Scientist: The target is dienelactone hydrolase from Pseudonocardiaceae: MLPHEMKFVVDVPESGTVTEHADFDLCQPDGAEGPLPAVIFVPGPITAQLPVRPRHWPMYQGYARLMAGRGVLGVVIDQPYHDVSQWPEMAESLVRIVESVRALDEVDADRIAVWAFSAGAMQIGRWLTDSPEWLRCLALTYPVLDIPYSIGPGRPVILTRVGRERPEWQATVDRFRAEAEAAGTAVRLIDVPDGQHGFDVLDPAEQSRRAVLEAADLVLRDLSPLTRFS

The starting binder is an 86-residue minibinder: MDIEKIVKNYKKHQKNVPDVMIKSFKDYLEELEEIIKDYKENPSKISKEEFIESVERDFYIFVFIIGQDLDDAKMILKRFLRELKE

Modelled complex:
Amino acid sequence: MLPHEMKFVVDVPESGTVTEHADFDLCQPDGAEGPLPAVIFVPGPITAQLPVRPRHWPMYQGYARLMAGRGVLGVVIDQPYHDVSQWPEMAESLVRIVESVRALDEVDADRIAVWAFSAGAMQIGRWLTDSPEWLRCLALTYPVLDIPYSIGPGRPVILTRVGRERPEWQATVDRFRAEAEAAGTAVRLIDVPDGQHGFDVLDPAEQSRRAVLEAADLVLRDLSPLTRFS
Amino acid sequence: MDIEKIVKNYKKHQKNVPDVMIKSFKDYLEELEEIIKDYKENPSKISKEEFIESVERDFYIFVFIIGQDLDDAKMILKRFLRELKE
Repeated sequence: MLPHEMKFVVDVPESGTVTEHADFDLCQPDGAEGPLPAVIFVPGPITAQLPVRPRHWPMYQGYARLMAGRGVLGVVIDQPYHDVSQWPEMAESLVRIVESVRALDEVDADRIAVWAFSAGAMQIGRWLTDSPEWLRCLALTYPVLDIPYSIGPGRPVILTRVGRERPEWQATVDRFRAEAEAAGTAVRLIDVPDGQHGFDVLDPAEQSRRAVLEAADLVLRDLSPLTRFS
Repeated sequence: MDIEKIVKNYKKHQKNVPDVMIKSFKDYLEELEEIIKDYKENPSKISKEEFIESVERDFYIFVFIIGQDLDDAKMILKRFLRELKE
């Protein structure tokens, strides 16, 4: 059984209404009247030979419904991201997709979080350097950050780090943490010491569930109307 | 097993693959070769069927993450596991 077929480690009620767009799925809370803040989930690359896109994986649908159950919009983007070498083109498309999301009547354009997974995080380097006012936080889950970036003044970063990671991928995370510390950028670290890359489907354990829920809680706090970057 | 050739073919089919992904694939295949060798020398802890299933699951998950061609992956895995399945 491969990750696109596996259950999300968090048991999330099937709530919210999903609307399909060309480049993303929008999951709206039940009974919600807009505009609402949004969490935009950015998957890693997936081979073109796989007919199931990440927007249809139980994991990403679970993340979106988790946020909808908490009263915010869950958005799962869809890009032709089949190979990590495409990351510059995908970073450009991500900016356009985020602009499309922010233009929706349902969306509070000033309260956006971006949550990137694996090599999906290679697309967000510009926001580490120059974070727009509408971007309330970046959440990075087992990121692979083999890209050029510099860390400027920016929004909080919520970083989920797995303990059972490829050393060379872990080194990209460790370098990010060191650079963020040197720049004075706030990083909230969530360790999953027994977790592997993809722990959120591969490791159905309480440690995994708590890590996902803790990250979601932190994202929700940063999307709160009372949270201000100064 | 000719790991260098397998990795060279991966690089050739995946234009502009980052160095960390190439290194990951090479190191993974070397680890896989070692794990199979270790099991052949000391199979006492799990059945051959359980070992093969765990190797196949881990291999396909890894290949899935790095975007290797799935037909090529199946061929590579069959070659690594041939002596165990006989």

Where do they meet?

Colleague: Binder helices 2 and 3 flank the target's Trp169, near Arg166 and Glu168. Helix 3 also reaches the target's N-terminus, and a binder loop runs past target residues Asp83 to Ser85. None of these binders has been made or tested; structures and outcomes alike are predictions. Each mutant is compared with the template, the best design so far.

Scientist: Binder Tyr60, in helix 3, grazes the target's Leu2. What is the net effect of Tyr60Phe?

Colleague: Essentially none is predicted, so the template stays. Phenylalanine grazes Leu2 too, and the hydroxyl seems dispensable in this setting.

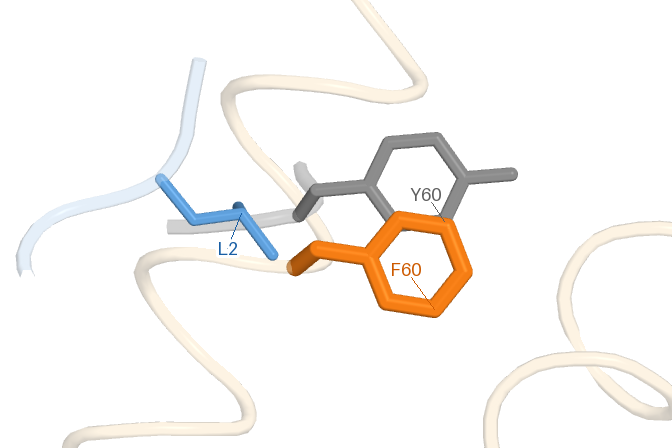
Tyr60Phe beside target Leu2, with old side chains gray, new ones orange and target residues blue. Only one of the repeated predictions is pictured each time, with dashes for its possible hydrogen bonds; the text follows the consensus of the predictions, so the two can differ.

Scientist: Loop residue Pro18 rests on the target's Val84, Met122 and Asp146. With Pro18Tyr plus Tyr60Phe, is the binder less sticky?

Colleague: Yes, far less, by prediction, and no reliable pose emerges. Tyr60Phe alone is neutral, so suspicion falls on Pro18Tyr, which may crowd the site or loosen the loop.

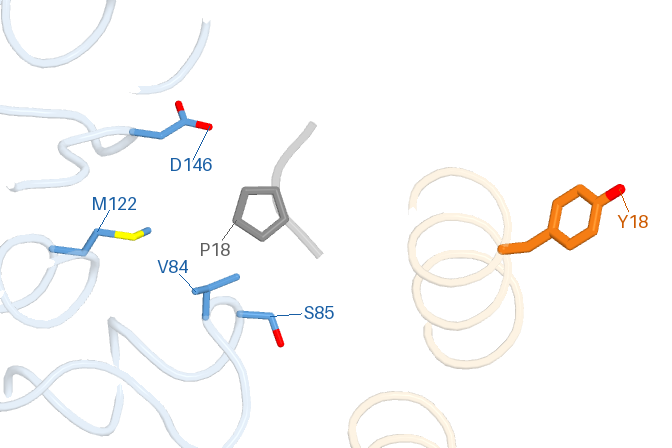
Pro18Tyr overlaid on the template's pose, near target Val84, Met122 and Asp146.

Scientist: Binder Glu31 forms a salt bridge with the target's Arg166, Ile61 touches Leu202, and Phe62 lies against Arg166 and Trp169. Does Glu31Lys with Ile61Asn and Phe62Gly bind better or worse?

Colleague: Worse; predicted binding drops, and the placement is uncertain. Charge reversal and lost hydrophobic surface could both contribute.

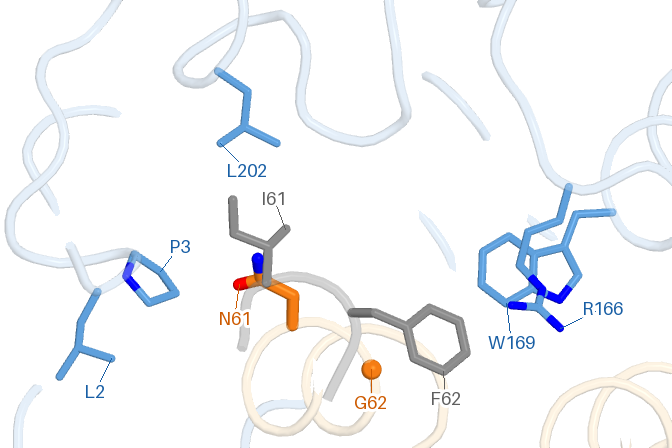
Ile61Asn and Phe62Gly near target Arg166, Trp169 and Leu202.

Scientist: In the binder's loop, Lys15 hydrogen-bonds through its backbone to the target's Ser85, which Asn16 also touches. What do Lys15Met, Asn16Tyr and Phe62Gly do overall?

Colleague: They bring a large predicted loss, with no dependable pose. Glycine again strips away the ring beside Trp169, but the loop swaps may share the blame.

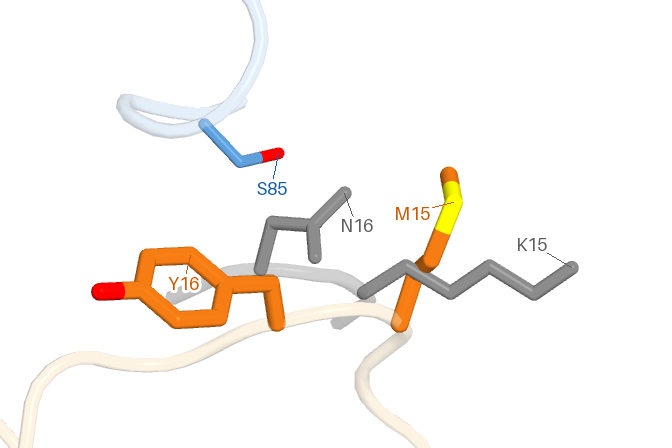
Lys15Met and Asn16Tyr beside target Ser85.

Scientist: In helix 2, Val20 contacts the target's Asp146, Glu168 and Trp169, Lys23 leans on Glu168, and Asp27 sits near that same acid. Do Val20Ile, Lys23Arg and Asp27Ser make it less sticky?

Colleague: No, it is predicted to be stickier, and this becomes the template. Ile20 keeps valine's partners, Arg23 only brushes Glu168, and Ser27 hydrogen-bonds to Arg166 and Glu168. Binder Ser24 loses its bonds to Glu168, and Asn16 leaves Ser85. Replacing charge repulsion with hydrogen bonds plausibly helps, though no swap is isolated.

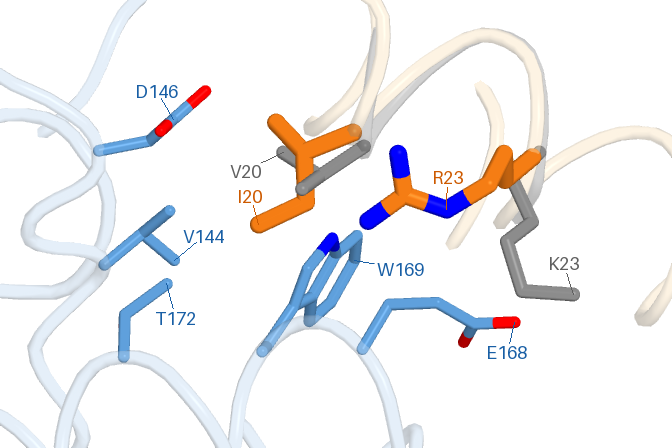
Val20Ile and Lys23Arg near target Asp146, Glu168 and Trp169.

Scientist: Gly67, in the loop after helix 3, skims the target's His82. Would Gly67Gln bind better or worse?

Colleague: Much worse in the model, with no trustworthy pose. There may be no room for a side chain, or the turn may need glycine's backbone freedom.

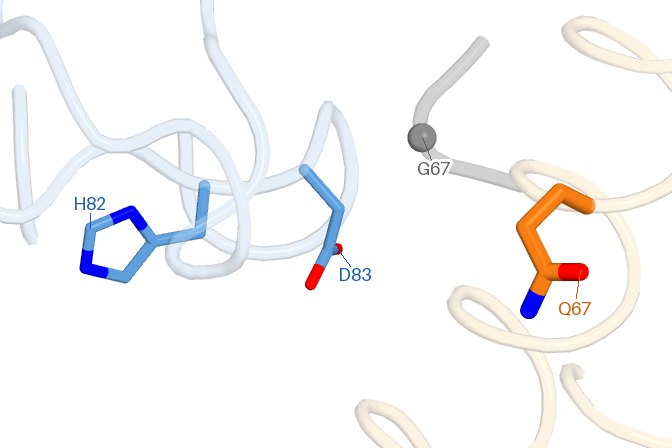
Gly67Gln overlaid on the template's pose, near target His82 and Asp83.

Scientist: Binder Ser24 touches and hydrogen-bonds to the target's Trp169. What is the net effect of Ser24Gly with Gly67Gln?

Colleague: A large computed loss, again without a settled pose. Gly67Gln does that alone, so this says little about Ser24.

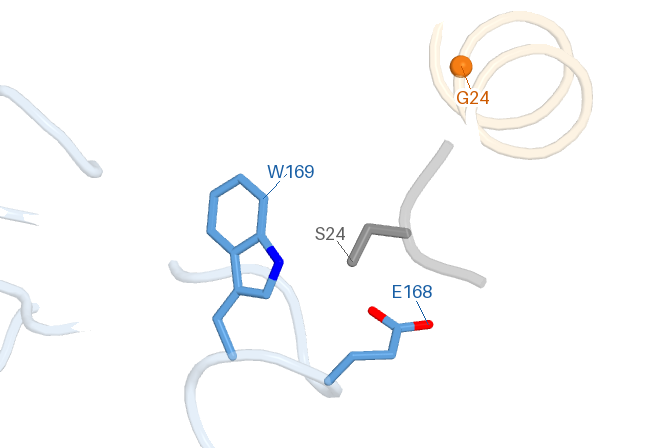
Ser24Gly overlaid on the template's pose, near target Glu168 and Trp169.

Scientist: Met21, in helix 2, contacts the target's Val84 and Trp169, while Ile65, in helix 3, contacts Trp169 and His197. Is it less sticky with Met21Phe and Ile65Ala?

Colleague: No, it is predicted to be stickier, and both swaps join the template. Phe21 keeps methionine's partners and adds Ala119, Met122 and Val144, while Ala65 retains only Trp169. Binder Val17 and Arg57 also gain contacts. The ring probably fills a hydrophobic pocket better, though alanine may help the helices settle.

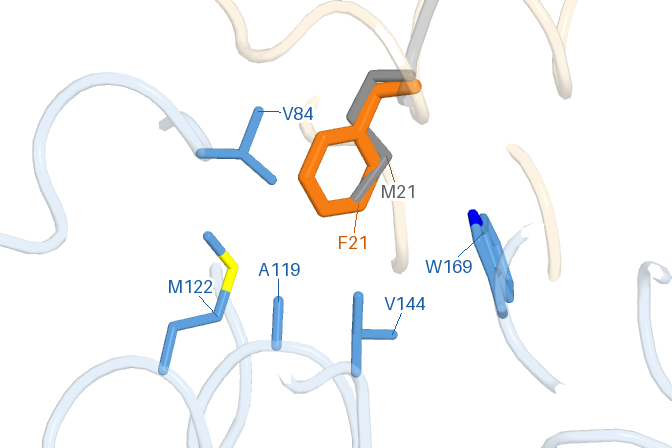
Met21Phe among target Val84, Ala119, Met122, Val144 and Trp169.

Scientist: Binder Gln14 touches the target's Asp83, Val17 touches Val84, and Phe21 occupies that pocket. Is Gln14Arg with Val17Leu and Phe21Val better or worse?

Colleague: Worse; modelled binding falls. Arg14 gains a salt bridge to Asp83, but Leu17 leaves Val84, and Val21 reaches only Val84. The lost packing likely outweighs the new charge pair.

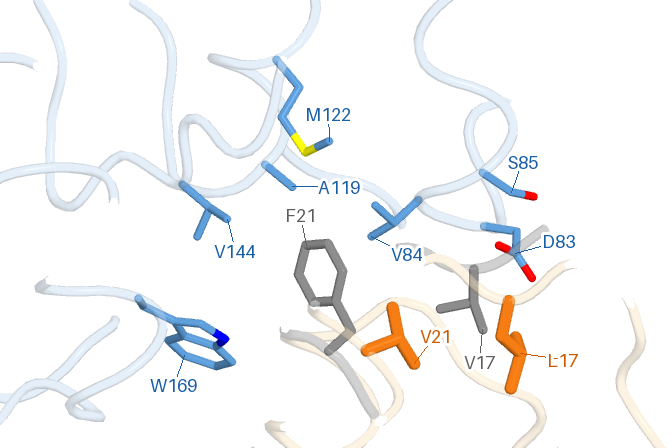
Phe21Val and Val17Leu near target Asp83, Val84, Met122 and Trp169.

Scientist: Binder Tyr60 now rests against the target's Leu2 and Pro3. What is the net effect of Tyr60Phe on this template?

Colleague: A predicted loss. Phe60 keeps Leu2 but loses Pro3, and binder Arg57 loses a hydrogen bond to the target's Val201. The earlier neutral swap seems to matter once this residue is more engaged.

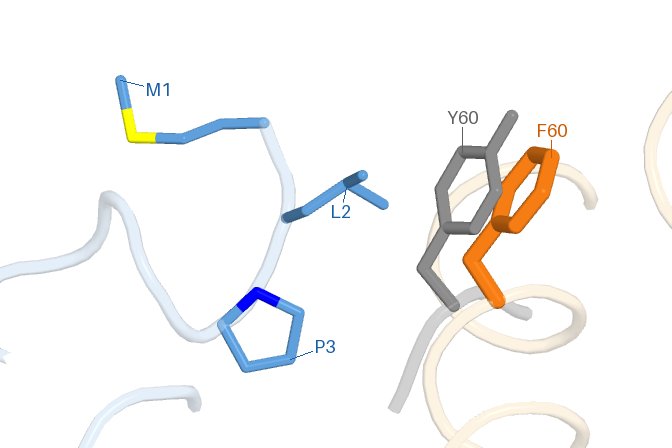
Tyr60Phe beside target Met1, Leu2 and Pro3.

Scientist: Arg57, in helix 3, touches the target's Met6 and bonds to the Val201 backbone. Gln14 still meets Asp83, and Glu31 pairs with Arg166. Do Gln14Asn, Glu31Lys and Arg57Leu reduce stickiness?

Colleague: Yes, greatly, the prediction says. Asn14 hardly reaches Asp83, Lys31 has no stable partner, and Leu57 shifts to Leu202. Binder Asp58 picks up Arg166, but Ser27 loses it. A positive charge facing Arg166 is one plausible cause among several.

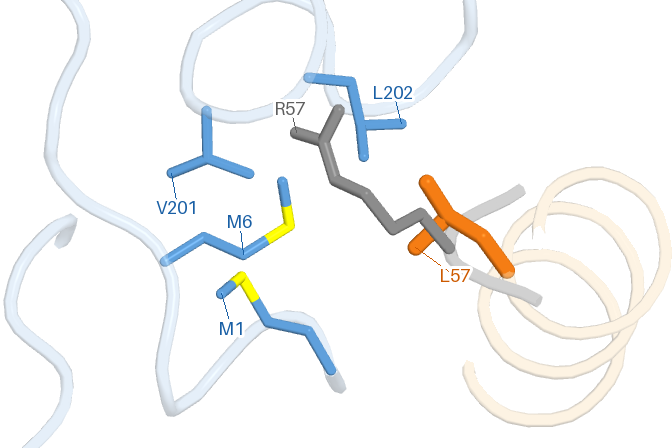
Arg57Leu near target Met6, Val201 and Leu202.

Scientist: Binder Ile61 contacts the target's Pro3, Met6 and Leu202, next to Tyr60 on Leu2 and Pro3. Does Tyr60Phe with Ile61Leu bind better or worse?

Colleague: Worse, as computed. Leu61 keeps isoleucine's partners, but Phe60 makes no lasting contact. Tyr60Phe alone already hurts this template, so leucine isn't necessarily at fault.

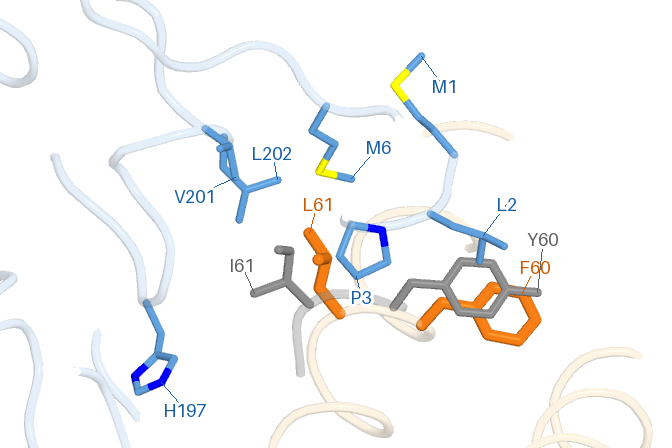
Ile61Leu and Tyr60Phe near target Leu2, Pro3, Met6 and Leu202.

Scientist: Binder Gly67 now lies just within reach of the target's Pro45, His82 and Asp83, and Gln14 touches Asp83. What is the net effect of Gln14Met and Gly67Leu?

Colleague: A large predicted loss, with no convincing pose. Leucine fares like glutamine at position 67, suggesting a problem of space or backbone shape, although Met14 may contribute.

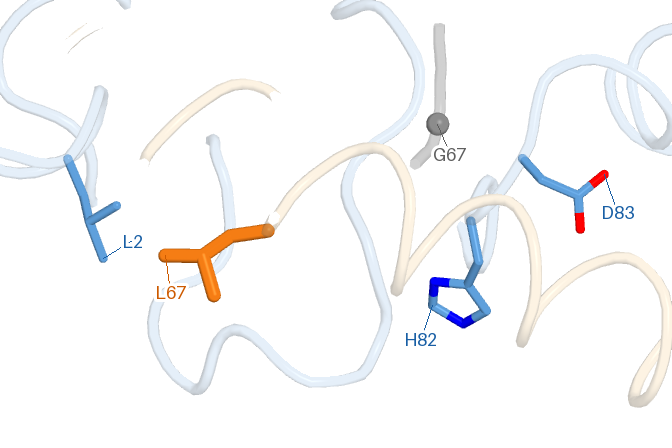
Gly67Leu overlaid on the template's pose, near target Leu2, His82 and Asp83.

Scientist: Binder Arg57 has its Met6 contact and its bond to the target's Val201. Does Arg57Lys alone make it less sticky?

Colleague: No, stickier by prediction, and it becomes the template. Lys57 lies against Met1 and Met6, and binder Asp71 gains a backbone hydrogen bond to the target's Gln49. The Val201 bond is gone, so it appears dispensable. Lysine's slimmer chain may suit the methionines better.

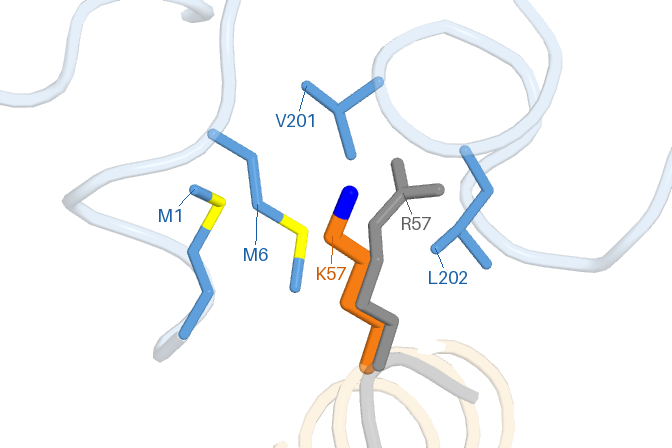
Arg57Lys near target Met1, Met6 and Val201.

Scientist: Binder Glu31 pairs with the target's Arg166, and Ala65 sits against Trp169. Is Glu31Trp with Ala65Tyr better or worse?

Colleague: Far worse in the model, and the pose is unresolved. Tryptophan cannot form the salt bridge, and tyrosine may be too large where isoleucine and alanine both fit. Either could be responsible.

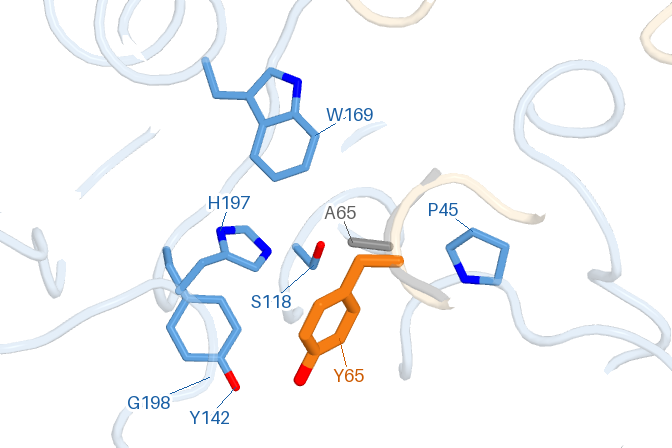
Ala65Tyr near target Ser118, Trp169 and His197.

Scientist: Glu30, in helix 2, has no consistent target contact. What is the net effect of Glu30Lys?

Colleague: No real change is predicted, so the template stays. Lys30 finds no partner either, which probably explains why charge reversal is tolerated here.

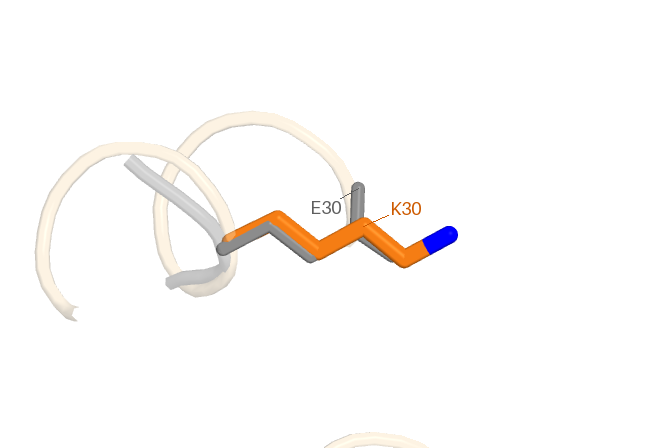
Glu30Lys, with no target residue close enough to draw.

Scientist: Which design comes out best?

Colleague: The one carrying Val20Ile, Met21Phe, Lys23Arg, Asp27Ser, Arg57Lys and Ile65Ala. It is predicted to bind far better than the start, with a confidently modelled interface: MDIEKIVKNYKKHQKNVPDIFIRSFKSYLEELEEIIKDYKENPSKISKEEFIESVEKDFYIFVFAIGQDLDDAKMILKRFLRELKE

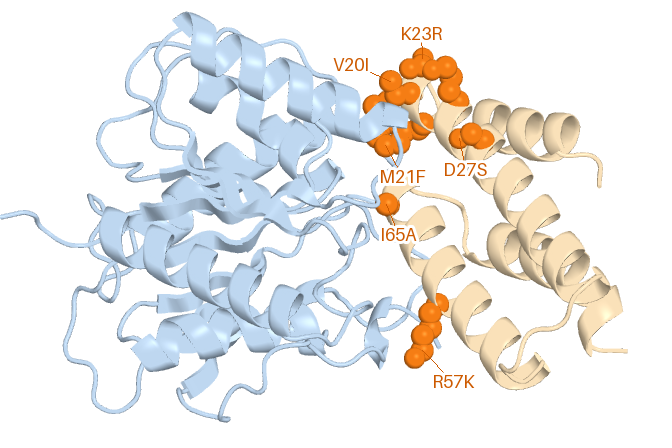
The final complex, with the target pale blue, the binder pale orange and side chains changed from the start as orange spheres.

Scientist: So what does this target want from a binder?

Colleague: The predictions favor hydrophobic packing around the target's Trp169, supplied by binder Ile20, Phe21, Phe62, Ala65 and Ile66, with the ring at 21 reaching Val84, Met122 and Val144. Beside the target's Arg166 and Glu168, they favor an acid at binder position 31 and a small, neutral hydrogen-bonding residue at 27. Much of this rests on grouped swaps.

Single swaps support lysine at 57 and tyrosine at 60 against the target's N-terminus, and glycine at 67. Binder Ile61 and Phe64 add packing on the target's Pro3, while binder residues 69 to 71 hydrogen-bond to its Gln49.

The predictions argue against any bulky side chain at 67 and, less directly, against large rings at 18 or 65, shrinking 21 or 62, and a positive charge at 31.